Scientist: The target is a DUF5753 domain-containing protein from Actinomadura.

Target sequence: MRPRYPTKQYLQYERGATNIEVYHGKTVPALLQTEAYMRALVADSDPKVDIATETEARLKRQEILAKDEPPYLWVLLDQEVLECHVGSPEVMAEQLAYLIEVGRLPRTAVRIVPRSAGRHPGHDGAIQILRVGSREVAYVGAQLGGRLIEGGDEIAALSIRFAQIGAVALSKDDSRSLIERTMRAYVDDRVA

Starting minibinder sequence: DDDDDDYEYYLDLTRDYSKEMIKALIDGDDEKFDELYEEFENSDFYDEFADSFYKRFFFLLLF

The predicted pose of the binder on its target:
Amino acid sequence: MRPRYPTKQYLQYERGATNIEVYHGKTVPALLQTEAYMRALVADSDPKVDIATETEARLKRQEILAKDEPPYLWVLLDQEVLECHVGSPEVMAEQLAYLIEVGRLPRTAVRIVPRSAGRHPGHDGAIQILRVGSREVAYVGAQLGGRLIEGGDEIAALSIRFAQIGAVALSKDDSRSLIERTMRAYVDDRVA
Amino acid sequence: DDDDDDYEYYLDLTRDYSKEMIKALIDGDDEKFDELYEEFENSDFYDEFADSFYKRFFFLLLF
Repeated sequence: MRPRYPTKQYLQYERGATNIEVYHGKTVPALLQTEAYMRALVADSDPKVDIATETEARLKRQEILAKDEPPYLWVLLDQEVLECHVGSPEVMAEQLAYLIEVGRLPRTAVRIVPRSAGRHPGHDGAIQILRVGSREVAYVGAQLGGRLIEGGDEIAALSIRFAQIGAVALSKDDSRSLIERTMRAYVDDRVA
Repeated sequence: DDDDDDYEYYLDLTRDYSKEMIKALIDGDDEKFDELYEEFENSDFYDEFADSFYKRFFFLLLF
């Protein structure tokens, strides 16, 4: 049985997670967004939206990363995420600098799937898998909401897909180098 | 004319529900969150504006 409020339930599980696996193909995951990047994304969605309220909600989510024992965070991003303009070149440069910084943390790995990897399972959509104690939950996006997944067989299938995406991703070091090169391109654009 | 004003009116109400539900999430007020969602879901305008509402809520999760 799927809950009526999958976003609310997902956020409740996220607060207690010990391990988080995230694949995004289009945007930086919310847990890793700078405030400027958040505000730029929110401003593009609807000009009448209360940017301050939505930004505050995202910053509240990120508090889990500041805990004494934060969750392990395994991040796979398509190269397009680094290159899709959000806000200004300064906003993008700051965002990419933050990804470099968090990628150095012992409980966080940020890896990039290069354009040269070709087809991979992530093209079917974003994947988010959380471990909360002995439980696992996953979230997959869809039109008209999303689906919170608590069934063990479905989660195992998503874990295989995440591993398959990881198999074609750059190493941590090569990913960091790609992020740095992309960030510097935005810095040069800003001063040109 | 008046139809455009009515559309914008209900769209604004939908934005207000989204905003207040987000505030309830920030405050950890699950009861208020559930009350607001039930009120919106039972409204006469839910069927027309649910898509706008869900896209906004998934923005919080996906972006």

Colleague: Every structure and outcome here comes from a prediction model, with nothing measured in a lab.

Scientist: What does L60F+F63L do at the binder's C-terminal end?

Colleague: It scores about level with the starting design, which remains the incumbent. The larger F60 keeps leucine's contacts and also reaches target T7, L11 and E54. L63 retains the backbone hydrogen bonds to target Q33 and R58 but no longer rests against T27 and L41.

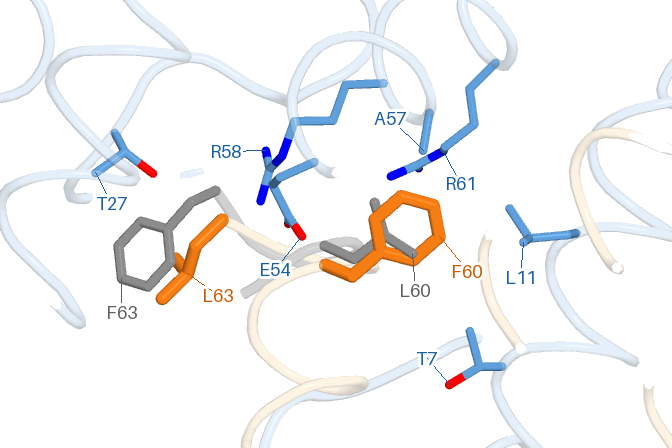
L60F+F63L near target T7, L11, T27 and R58, with old side chains gray, new ones orange and target residues blue. In every panel, a dashed line is a polar contact in that particular model; some don't hold up in repeat predictions, and the text doesn't count them.

Scientist: How about I26A+Y37E+F63N, in helix 1, helix 2 and the tail?

Colleague: The calculation favors it, so it becomes the incumbent. N63 hydrogen-bonds to target T27, which phenylalanine only leaned on, suggesting that a polar group suits this spot. A26 stays against target A57 and trades E56 for K60. E37 only grazes target R4, where tyrosine lay against R4 and Y5. The three changes share the credit.

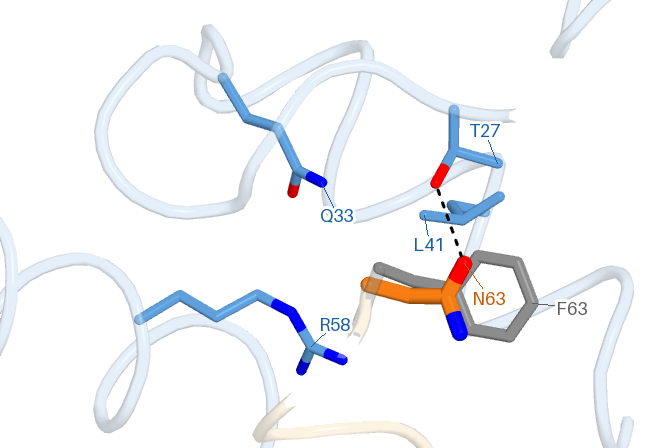
F63N with target T27, Q33, L41 and R58.

Scientist: And R56V+L61F, both in helix 3?

Colleague: That pair scores below the incumbent. Valine cannot replace arginine's hydrogen bond to target S45 or its salt bridge to E54. Meanwhile, F61 leaves target Y10 and Y139 for L11, A57 and R61. Either loss could be responsible.

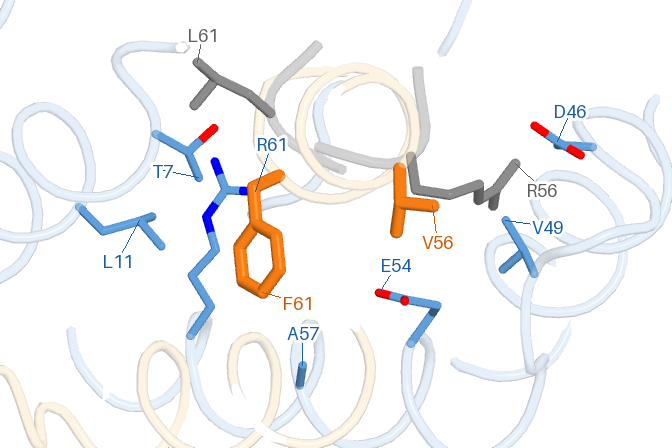
R56V+L61F with target T7, L11, V49, E54 and R61.

Scientist: What happens with F33Y+F58H+L60F, across helices 2 and 3?

Colleague: The model sees little difference, and the incumbent stays. Y33 meets target K8 just as phenylalanine does. H58 gives up target Y5 but hydrogen-bonds to Y139, and F60 adds target A57. Elsewhere, binder I22 loses target T53, so gains and losses may cancel.

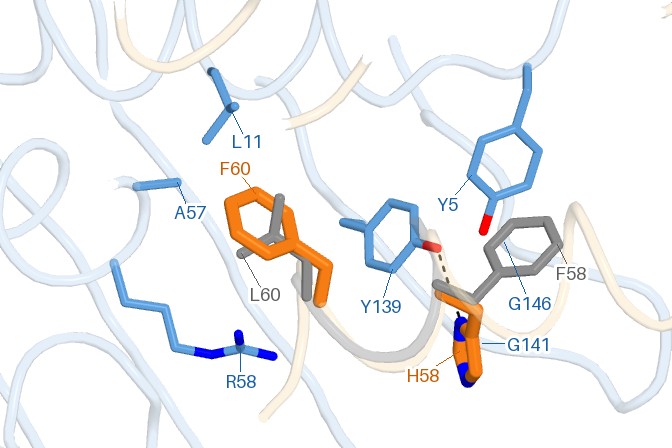
F58H+L60F with target Y5, A57, R58 and Y139.

Scientist: What about L25F in helix 1?

Colleague: By the model, it is less likely to bind. Leucine sits against target K8 and L11, whereas the ring leaves K8 and extends to A57, K60 and R61. Binder D30 and R56 also lose their hydrogen bonds to target Q12 and S45, respectively. The added bulk may unsettle the surrounding fit.

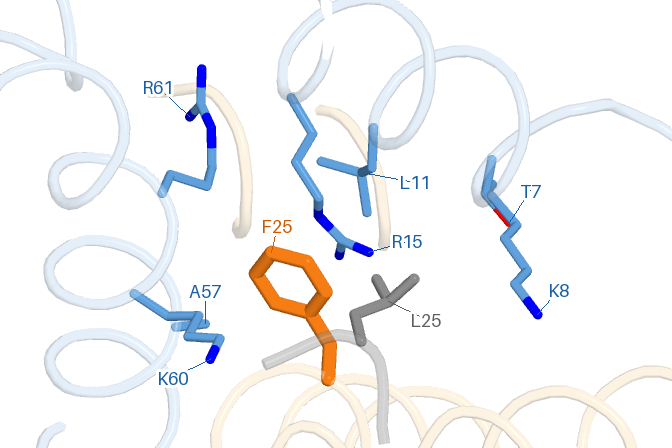
L25F with target K8, L11, A57, K60 and R61.

Scientist: How does L60F fare by itself?

Colleague: It roughly ties with the incumbent and is not kept. Both residues touch target R58 and form a backbone hydrogen bond with R61. The ring adds contact with target T7 and A57 to no evident benefit, so the shared contacts may be what counts here.

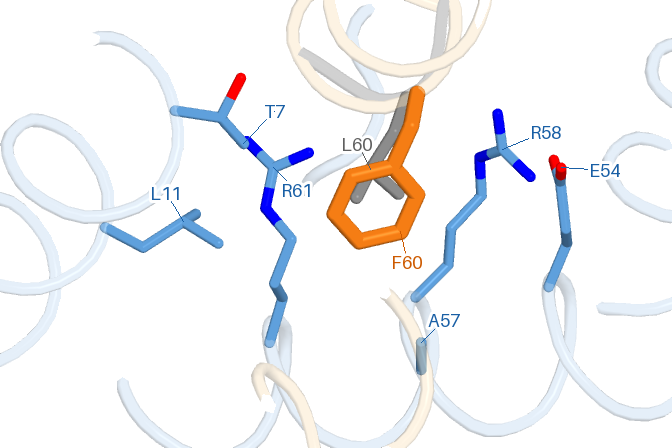
L60F with target T7, A57, R58 and R61.

Scientist: And L25A, with a smaller side chain in helix 1?

Colleague: It is disfavored by the calculation. A25 makes a backbone hydrogen bond to target R15 but loses leucine's packing against K8 and L11. With phenylalanine also disfavored, leucine seems well sized for the nonpolar surface offered by a lysine's stem and a neighboring leucine.

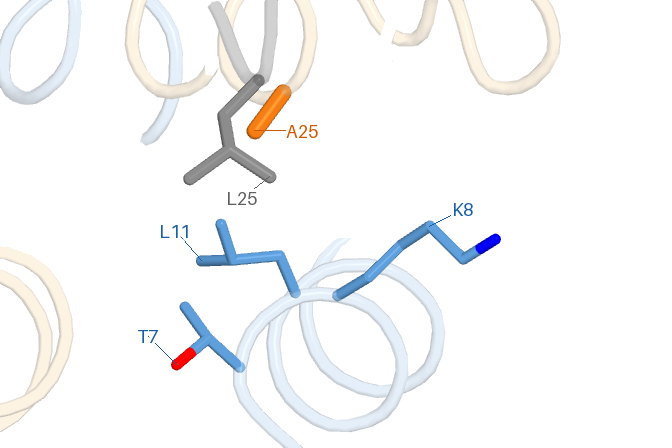
L25A with target T7, K8 and L11.

Scientist: What does L61F do alone?

Colleague: This step scores below the incumbent. Leucine nestles against target T7, Y10 and Y139, while phenylalanine keeps T7 and gains L11 but loses both tyrosines. The same loss appears with R56V+L61F, suggesting that a rigid ring fits poorly beside them.

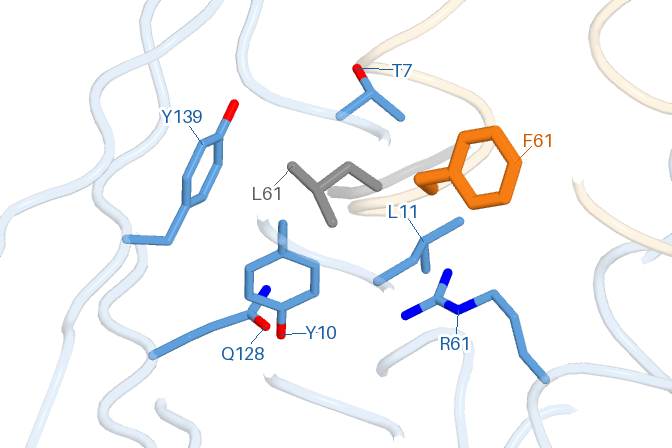
L61F with target T7, Y10, L11 and Y139.

Scientist: What about R56M+L61V in that same helix?

Colleague: The model makes it far less likely to bind. It cannot place the binder reliably, so there are no new contacts to interpret. Methionine lacks the charge that pairs binder R56 with target E54, but this step cannot separate that from the shortening at position 61.

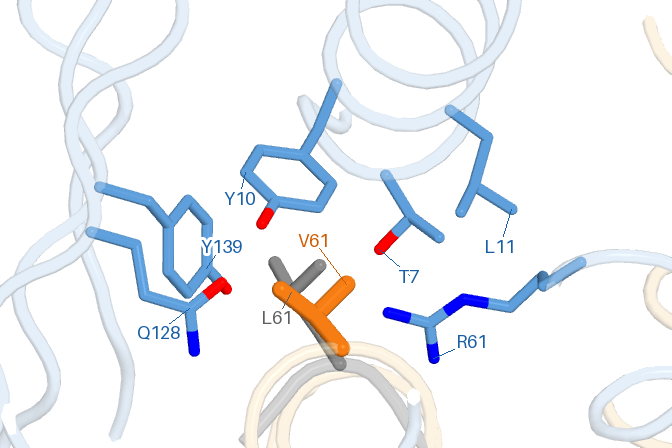
L61V with target T7, Y10 and Y139.

Scientist: And R56L+F58Y, also in helix 3?

Colleague: It scores far below the incumbent. L56 still touches target V49 but loses the polar links to S45 and E54. Y58 keeps target G145 and loses Y5. Each of these steps replacing binder R56 is disfavored, which hints that its charge or hydrogen bonding matters, though none changes it alone.

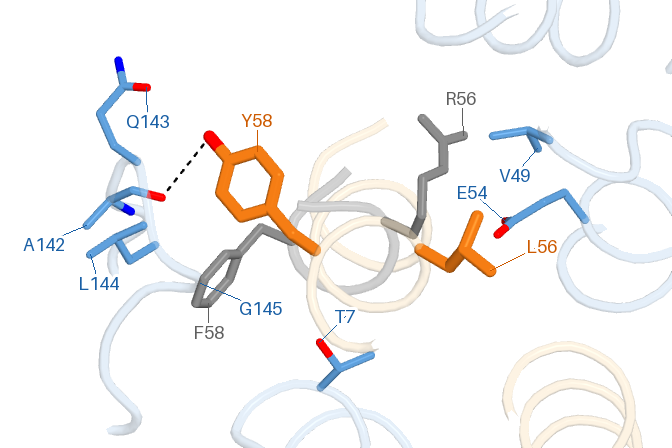
R56L+F58Y with target V49, E54, L144 and G145.

Scientist: What comes of Y46S, early in helix 3?

Colleague: It is favored by the calculation and carried forward. Tyrosine only brushes target R4, and serine makes no lasting target contact. Elsewhere, binder E41 gains a salt bridge to target R2, and binder Y54 meets target P3. Removing the ring may let the target's N-terminal stretch settle against the binder, an indirect effect.

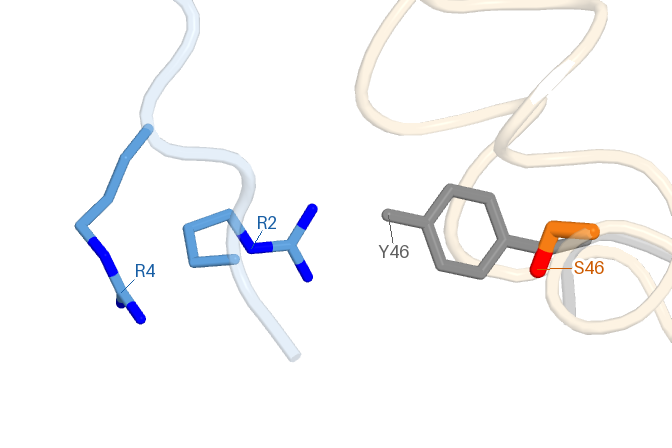
Y46S with target R2 and R4.

Scientist: How about D34A+F59M, in helices 2 and 3?

Colleague: The calculation strongly disfavors it. Alanine removes the salt bridge to target K8. M59 stays beside target S45 but loses L41 and V42, a hydrophobic patch that phenylalanine's broad ring covers. Both losses are plausible causes, and their shares are unknown.

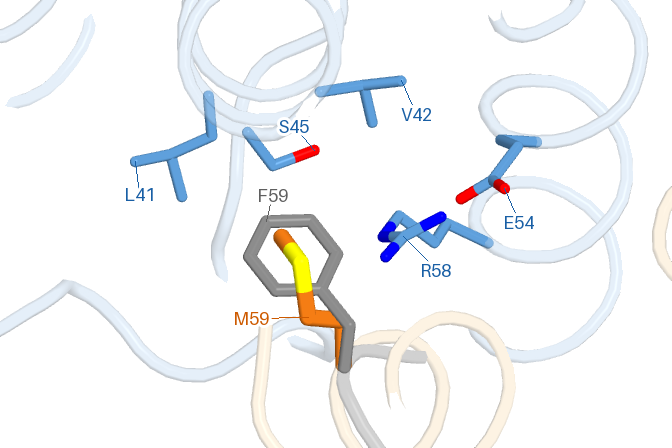
F59M with target L41, V42, S45 and R58.

Scientist: And R15Y+L61V, in helices 1 and 3?

Colleague: By the model, this design is more likely to bind, and it becomes the incumbent. Y15 replaces arginine's salt bridge to target D46 with a hydrogen bond and lies along D46, K48 and V49. Binder D12 regains a salt bridge to target K48. V61 loses target L11 but, unlike phenylalanine, holds Y10 and Y139. Neither change is isolated, though valine's acceptability here casts suspicion on R56M in the earlier pair.

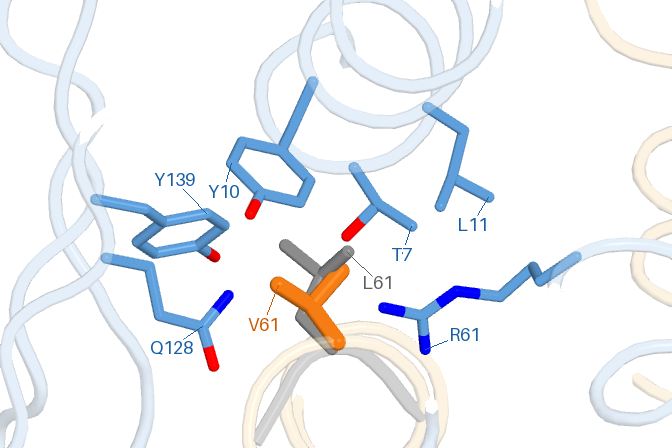
L61V with target T7, Y10, L11 and Y139.

Scientist: What does F57L do in helix 3?

Colleague: It scores below the incumbent. Phenylalanine presses against target T7, with a backbone hydrogen bond as well, while leucine hardly reaches it. Binder F58 also loses target G145, and binder V61 loses target Y139, so the ring may help seat this whole stretch.

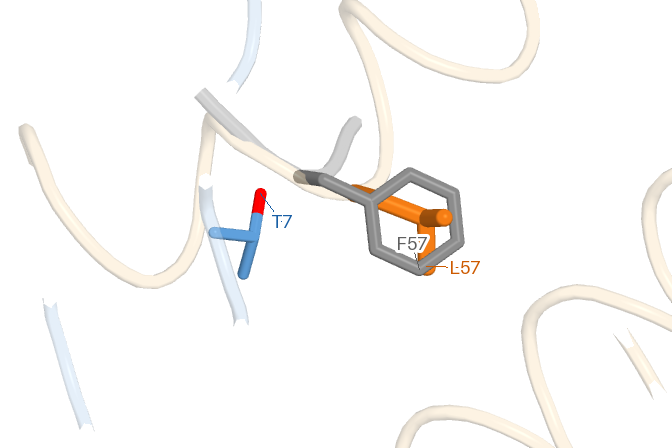
F57L with target T7.

Scientist: And Y54K, a turn earlier in the helix?

Colleague: The calculation has no clear preference, so the incumbent stands. Tyrosine contacts target R2, whereas lysine lies against target Y5. Both partners belong to the target's N-terminal loop, which may be adaptable enough to accept either.

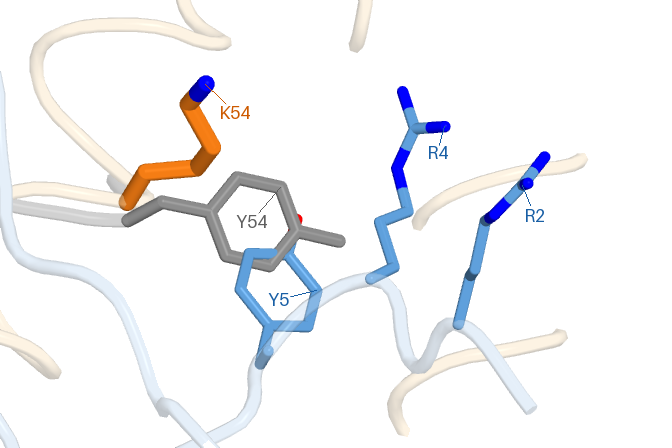
Y54K with target R2, R4 and Y5.

Scientist: What about E38D+Y54F+L60M, across helices 2 and 3?

Colleague: It is much less likely to bind, by the model. Position 38 has no lasting target contact before or after, F54 shifts from target R2 to Y5, and M60 keeps the backbone hydrogen bond to target R61. These contacts do not explain so large a drop.

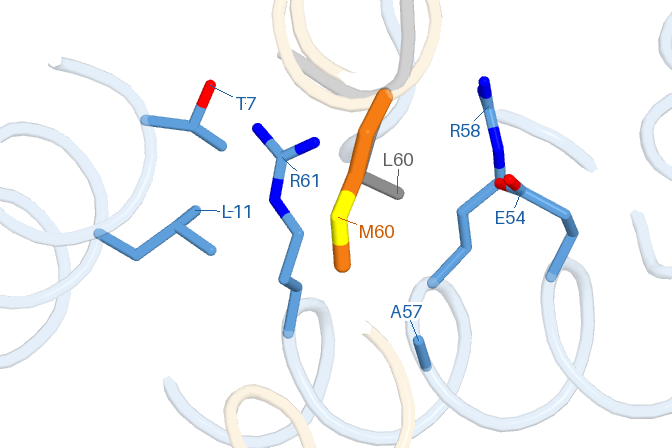
L60M with target T7, A57, R58 and R61.

Scientist: Which design comes out best overall?

Colleague: The one carrying R15Y+I26A+Y37E+Y46S+L61V+F63N. It scores far above the start, and its interface is predicted with confidence.

Final sequence: DDDDDDYEYYLDLTYDYSKEMIKALADGDDEKFDELEEEFENSDFSDEFADSFYKRFFFLVLN

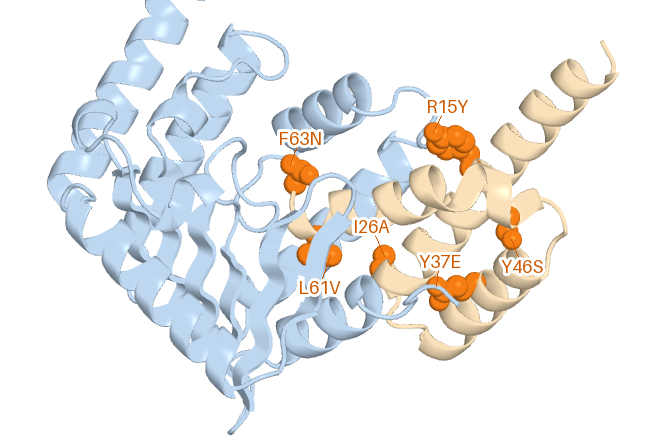
The whole final complex, with the target pale blue, the binder pale orange and side chains that differ from the start as orange spheres.

Scientist: So what does this target want from a binder?

Colleague: The predictions favor a hydrophobic end to helix 3, with aromatic F57 on target T7, F58 by target Y139 and G145, and F59 over target L41 and V42. Binder position 61 suits leucine or valine against target Y10 and Y139, while position 60 accepts leucine or phenylalanine.

Around that core, they favor a medium-sized L25 against target K8 and L11, and acidic D12 and D34 facing target K48 and K8. Binder Y15 and N63 supply hydrogen bonds to target D46 and T27, and small, polar serine is preferred to tyrosine at position 46. Support for positions 15, 34, 59 and 63 comes from combined changes, and for D12 from contacts alone.

The predictions argue against alanine or phenylalanine at binder position 25, leucine at 57 and phenylalanine at 61, as well as D34A+F59M and E38D+Y54F+L60M. They also suggest keeping R56 over a nonpolar residue, although it shows no steady target contact in the final complex. Larger side chains that merely touch more of the target bring no reliable predicted gain.